Scientist: The target is an archaeal Roadblock/LAMTOR2 domain-containing protein: MSELSAIRIALDELRKTEHVLDAALVSRGGMFIMGGTPKEVHRETFAAMSAIIFGAAETTSSELREHLVKVRVELAEQIVFLIGVGPKHLIAIITDLEADEEMIVQKSKGLIPKVELML

The starting minibinder is: PNPYIEAAKAAIRVNKRVLKRAKEKGDKRQYRIVARQLEDARETLIRLQKLYGDKEDISDYLSN

Co-folded model of the target and the binder:
């Protein structure tokens, strides 16, 4: 099984998880790599802004002398999670308010070895 | 002005400031972390310029 197929399969599994609306693999430099975004979202702009938000959180964490675990953007009816998956990538997950956060984090971390082999 | 491009510019300006402070304090860990964030923000600015067809000279944002 190719590593691209393994990443795509794991990402699709995450996208099918209950309460997950969509999920995208993004470079920390703002490149959309694969997955999906909500249909009224410009995916390239979303990827770029997700990377900017995540990087700002990393810088803030360094000011606090802490390690960033995740970024959680709570909206009125949705949550956007930004989770690092290796040194060059992150995953953006869009959920409703009832999503199982621990399961999402765990599934996202499962992507790390696959991403490191391919990307 | 394009708000996405302005956000990337702001990230670069802040990271440059934090990087300079880290160097002055001899904080090698913070310097390495923020240097990476600065380079990522520069890459994002370049992508946004391409995406929106912006031709502005951004060399001040790409140099230390």
């Amino acid at each position: 099984m190719s590593e691209l197929s393994a990443i795509r399969i794991a990402l699709d599994e995450l996208r099918k998880t209950e309460h997950v609306l969509d999920a995208a693999l993004v470079s920390r430099g703002g490149m959309f790599i694969m997955g999906g975004t909500p249909k009224e979202v410009h995916r390239e702009t979303f990827a770029a802004m997700s990377a900017i938000i995540f990087g700002a959180a990393e810088t803030t964490s360094s000011e606090l002398r802490e390690h960033l675990v995740k970024v959680r953007v709570e909206l009125a009816e949705q949550i956007v999670f930004l989770i690092g998956v290796g040194p060059k990538h992150l995953i953006a997950i869009i959920t409703d308010l009832e999503a199982d956060e621990e399961m999402i984090v765990q599934k996202s971390k499962g992507l790390i070895p696959k991403v490191e082999l391919m990307l | 002005p394009n708000p996405y491009i302005e956000a990337a510019k702001a990230a670069i300006r802040v990271n440059k400031r934090v990087l300079k402070r880290a160097k002055e304090k001899g904080d090698k860990r913070q310097y390495r972390i923020v240097a990476r964030q600065l380079e990522d923000a520069r890459e994002t600015l370049i992508r946004l310029q391409k995406l929106y067809g912006d031709k502005e000279d951004i060399s001040d944002y790409l140099s230390n």

Colleague: All structures and binding effects here are computed predictions rather than measurements.

Scientist: Good or bad for binding: L51N, in the binder's second helix?

Colleague: Bad, by prediction. Leu51 rests against the target's Glu44 and Thr45, and with asparagine no reliable bound arrangement emerges. A polar amide probably replaces that hydrophobic packing poorly.

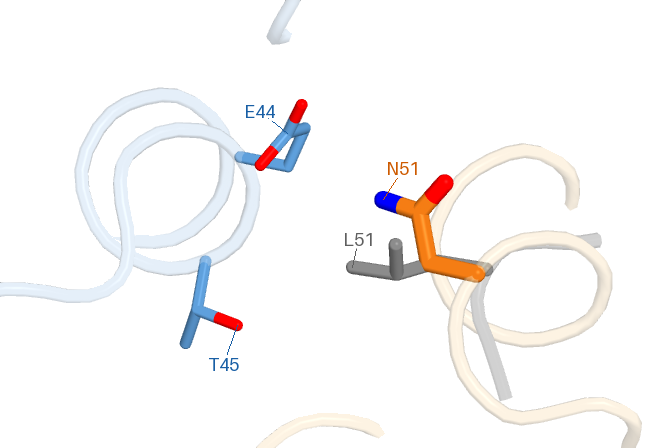
L51N, with the old side chain gray, the new one orange, and target Glu44 and Thr45 blue. Here and below, any dashes link polar atoms that lie close in one sampled model; the description keeps to bonds found in a majority of the models.

Scientist: Suppose V34Q were present in helix 2. Would this become a poorer binder?

Colleague: Yes, predictably poorer in the model. Val34 only grazes target Thr59 and Ser62. Glutamine hydrogen-bonds to Thr59, as binder Gln37 now does, while binder Asn15 loses its bond there. They may compete for the same hydroxyl.

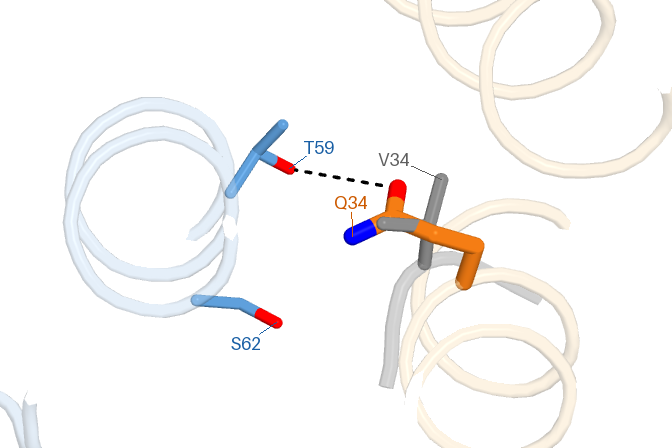
V34Q beside target Thr59 and Ser62.

Scientist: If N15H were made in helix 1, would binding suffer?

Colleague: No, it is predicted to hold steady. Histidine preserves the hydrogen bond to target Thr59 and adds packing there, without evident benefit. The starting design remains the running best.

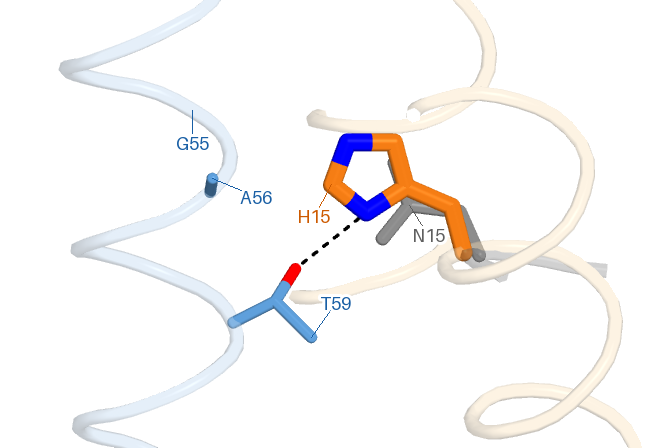
N15H with target Gly55, Ala56 and Thr59.

Scientist: Good or bad: N15E+D40N, one mutation in each helix?

Colleague: Good, by prediction, and this becomes the running best. Glu15 keeps the bond to target Thr59 and also packs against it. Asn40 lies against target Arg28 as aspartate did, and binder Gln37 gains contact with target Gly55. Neither mutation can be credited alone.

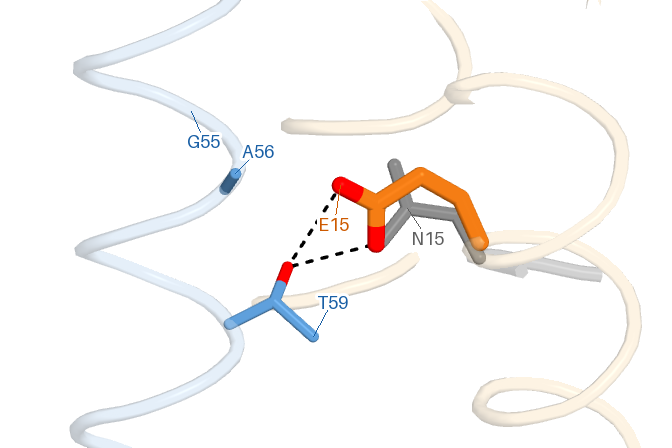
N15E with target Gly55, Ala56 and Thr59.

Scientist: Suppose helix 2 then carried Q37R+N40Q. Would the binder be poorer?

Colleague: Yes, far poorer, as modelled. Arg37 adds a salt bridge to target Glu58 and Gln40 still meets target Arg28, but binder Arg29 loses its hydrogen bond to target His67. The longer side chains may shift the helix, though either could be responsible.

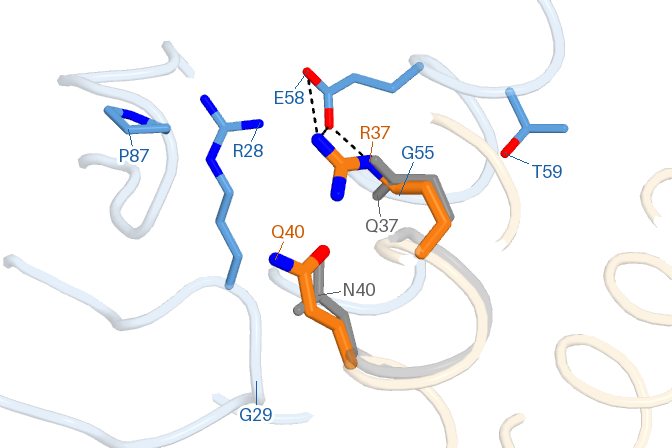
Q37R+N40Q among target Arg28, Gly29, Gly55, Glu58 and Thr59.

Scientist: If Y4M were made, early in helix 1, would binding suffer?

Colleague: Yes, it is expected to. Methionine touches target Thr45 and Met49 as tyrosine does, but binder Ala7 loses contact with Met49. The rigid ring may seat this end better than a flexible chain.

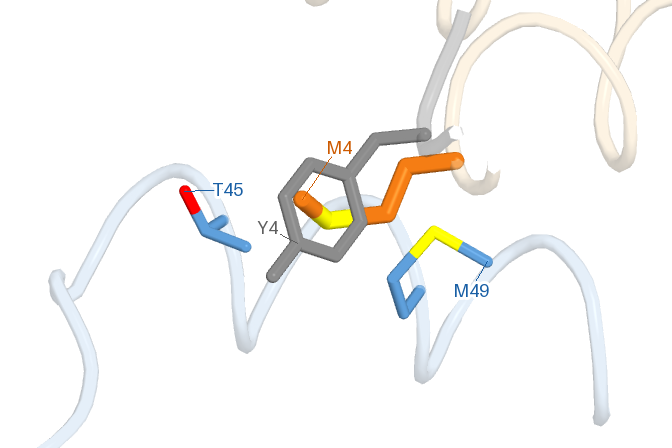
Y4M beside target Thr45 and Met49.

Scientist: Good or bad: A8S, a turn further along?

Colleague: Very bad for predicted binding. Either residue merely brushes target Ile52, and binder Ala7 again parts from target Met49. That hardly explains so large a drop; serine's polarity or weaker helix preference may contribute.

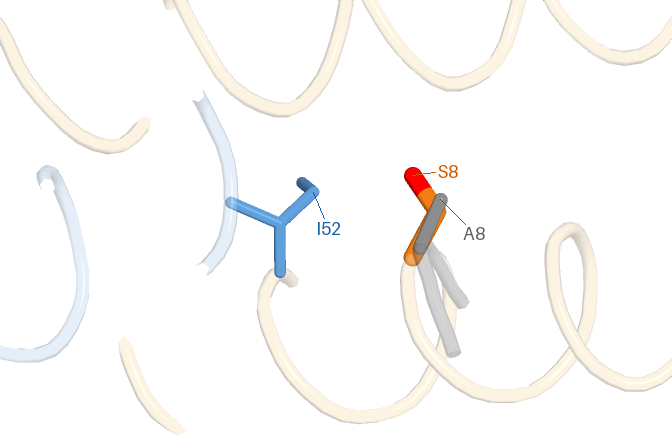
A8S near target Ile52.

Scientist: Suppose E15W were present. Would the design bind more poorly?

Colleague: Yes, far more poorly, the prediction says. Glu15 hydrogen-bonds to target Thr59, whereas the tryptophan design has no dependable placement. The large indole may not fit against the target's helix, although the smaller histidine does.

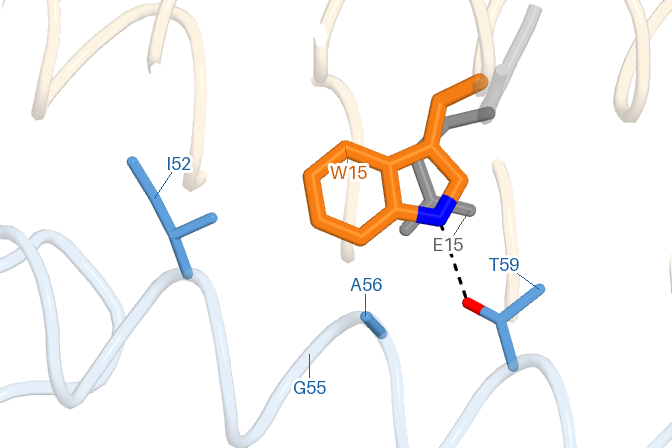
E15W with target Ile52, Gly55, Ala56 and Thr59.

Scientist: If T44K were made in helix 2, would binding suffer?

Colleague: Yes, predicted binding falls sharply. Thr44 hydrogen-bonds to the backbone of target Gly29 through both its backbone and its hydroxyl, and nestles against target Ala48 and Ile52. With lysine the docking is uncertain, probably because a long, charged chain cannot fit there.

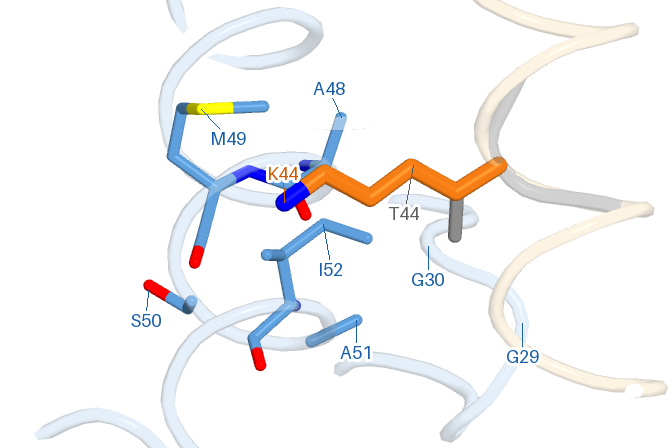
T44K laid onto the earlier design's pose, near target Gly29, Ala48 and Ile52.

Scientist: Good or bad: E15K+E43T?

Colleague: Very bad, as computed, with no trustworthy complex. In the running best, Glu15 bonds to target Thr59, and Glu43 in helix 2 touches target Gly29. The charge reversal or threonine's branching within a helix could hurt, but their effects are not separated.

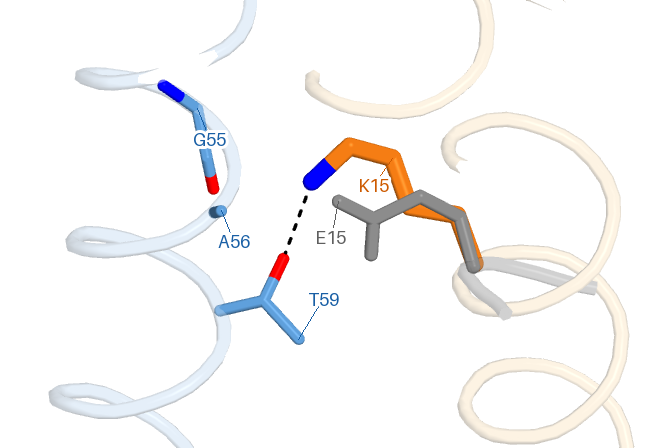
E15K with target Gly55, Ala56 and Thr59.

Scientist: Suppose K25R were present, late in helix 1. Would this be a poorer binder?

Colleague: No, a better one by prediction, and the new running best. Neither side chain makes a lasting contact with the target, so the contacts don't explain the gain.

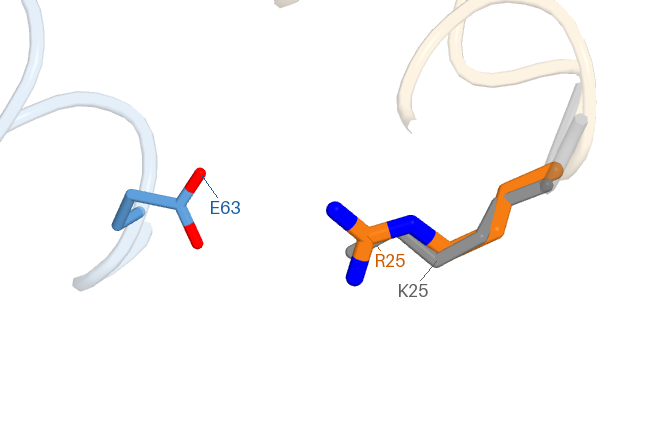
K25R with target Glu63.

Scientist: If N40S were made on that design, would binding suffer?

Colleague: Yes, severely, in the model. Asn40 leans on target Arg28, while serine only skims Arg28 and neighboring Gly29, despite a new hydrogen bond from binder Gln37 to target Glu58. Serine is probably too short to maintain the packing.

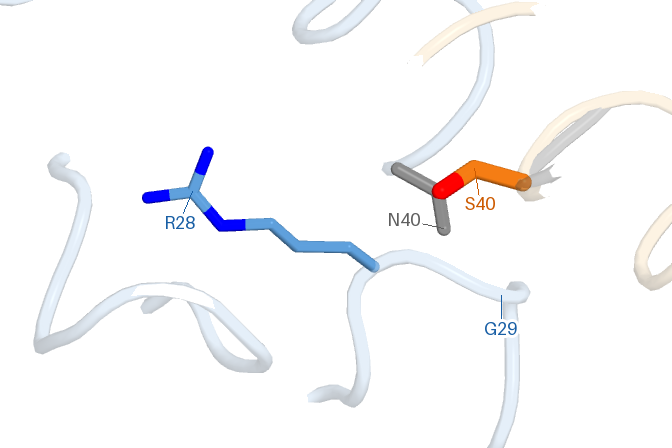
N40S beside target Arg28 and Gly29.

Scientist: Good or bad: Y4H+V18N, both in helix 1?

Colleague: Predicted to be very bad. His4 retains contact with target Thr45 and Met49, but Asn18 scarcely reaches target Thr59, where valine packs. Binder Gln37 also trades packing for a hydrogen bond at target Glu58. Lost hydrophobic contact is a plausible cause, though neither mutation is isolated.

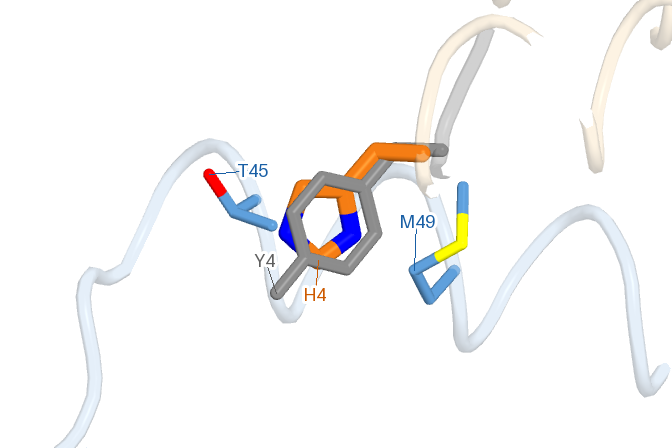
Y4H beside target Thr45 and Met49.

Scientist: Suppose helix 1 carried V14F. Would the binder be poorer?

Colleague: No, it is predicted to be better, and becomes the running best. Val14 has no consistent target contact, whereas phenylalanine reaches target Ala56 and Thr59. Binder Val18 also settles against target Glu63, and binder Val34 against Thr59. The ring seems to fill unused space.

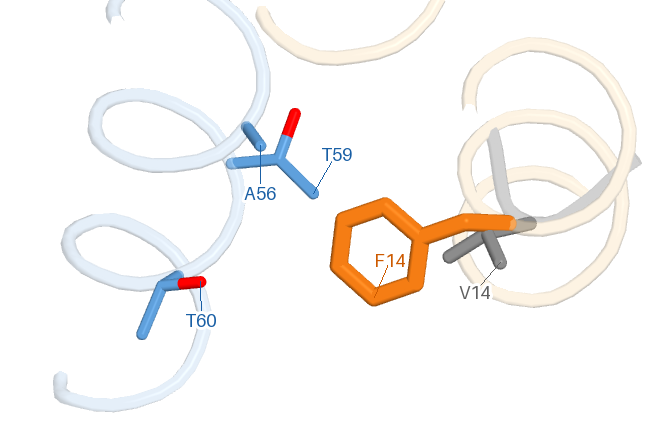
V14F with target Ala56, Thr59 and Thr60.

Scientist: If E15D+Q30H were made, would binding suffer?

Colleague: Yes, modelled binding declines. The shorter Asp15 still bonds to target Thr59 but no longer packs there. In helix 2, His30 lies against target Ser62 and Glu63 but lacks glutamine's bond to Glu63. Binder Phe14 loses target Ala56, and binder Arg29 loses target His67. New packing on target Ile52 and Thr45 apparently cannot compensate, and either mutation could be responsible.

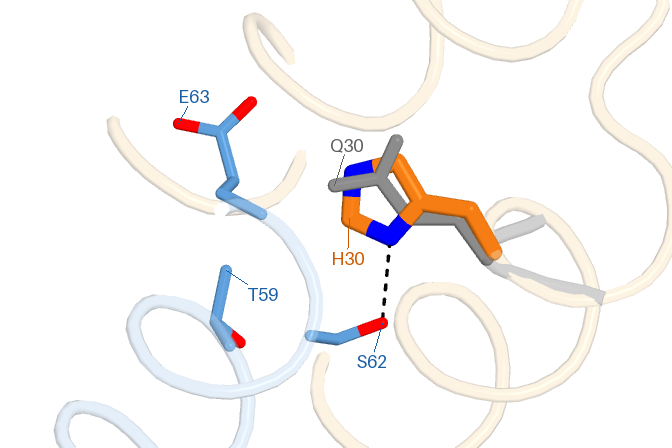
Q30H with target Thr59, Ser62 and Glu63.

Scientist: Good or bad: R21K, in helix 1?

Colleague: Neither, by prediction. Both residues form a salt bridge with target Glu63, suggesting that the positive charge matters more than its shape. Arg21 stays.

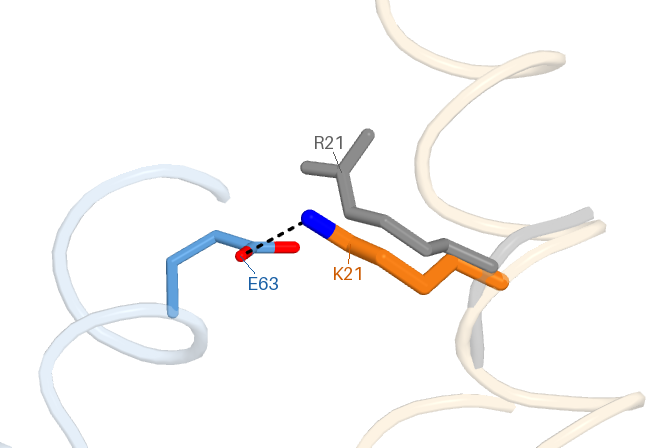
R21K beside target Glu63.

Scientist: Suppose Q37H were present. Would this be a poorer binder?

Colleague: No, it is computed to be about as good. Histidine keeps contact with target Glu58, gives up Gly55 and hydrogen-bonds to Thr59. Binder Arg29 loses its bond to target His67, and binder Val34 its packing on Thr59. Gains and losses may cancel, and Gln37 stays.

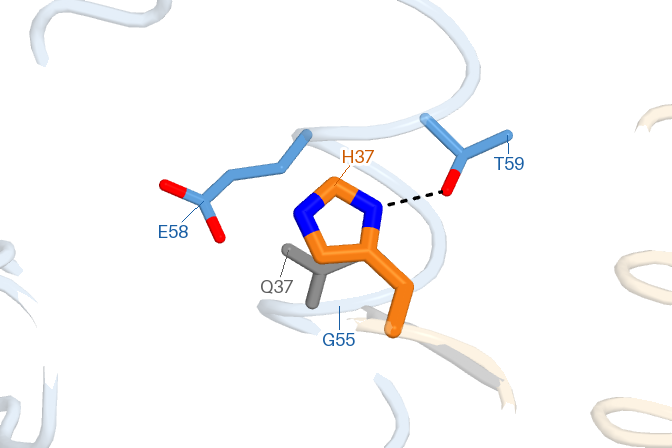
Q37H with target Gly55, Glu58 and Thr59.

Scientist: Which design is best overall?

Colleague: The one carrying V14F+N15E+K25R+D40N. It is predicted to bind far better than the start, with a confidently modelled interface: PNPYIEAAKAAIRFEKRVLKRAKERGDKRQYRIVARQLENARETLIRLQKLYGDKEDISDYLSN

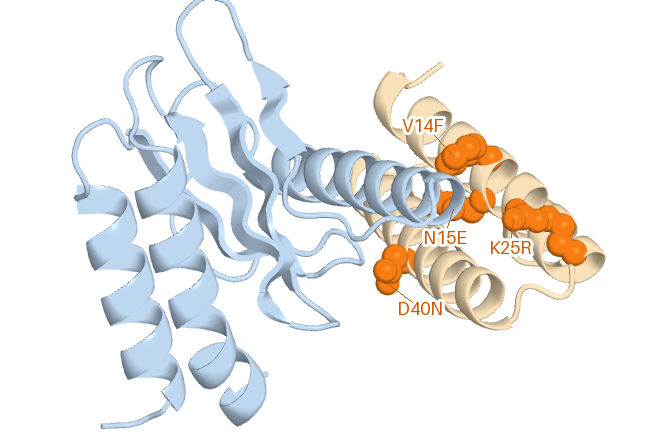
The final complex, with the target pale blue, the binder pale orange, and side chains differing from the start as orange spheres.

Scientist: What does this target want from a binder?

Colleague: The predictions favor close packing around target Thr59: an aromatic ring at binder position 14, valines at 18 and 34, and a moderately sized hydrogen-bonding residue at 15, best seen as Glu15 together with Asn40. At the target's Arg28 and Gly29 loop, they favor compact Thr44 and more reach than serine at 40. Binder Tyr4 and Leu51 supply aromatic and aliphatic packing around target Glu44, Thr45 and Met49, and alanine is preferred at binder position 8.

Toward the other end, the favored design has a positive residue at 21 facing target Glu63, with hydrogen bonds from binder Arg29 and Gln30. Arginine is preferred at 25 for unclear reasons, even though it ends up near the like charge of target Arg65.

The predictions argue against tryptophan at 15, lysine at 44, methionine at 4, and the polar replacements tried at 8, 34 and 51. They also caution against counting a new hydrogen bond or salt bridge as a gain when existing contacts are lost with it.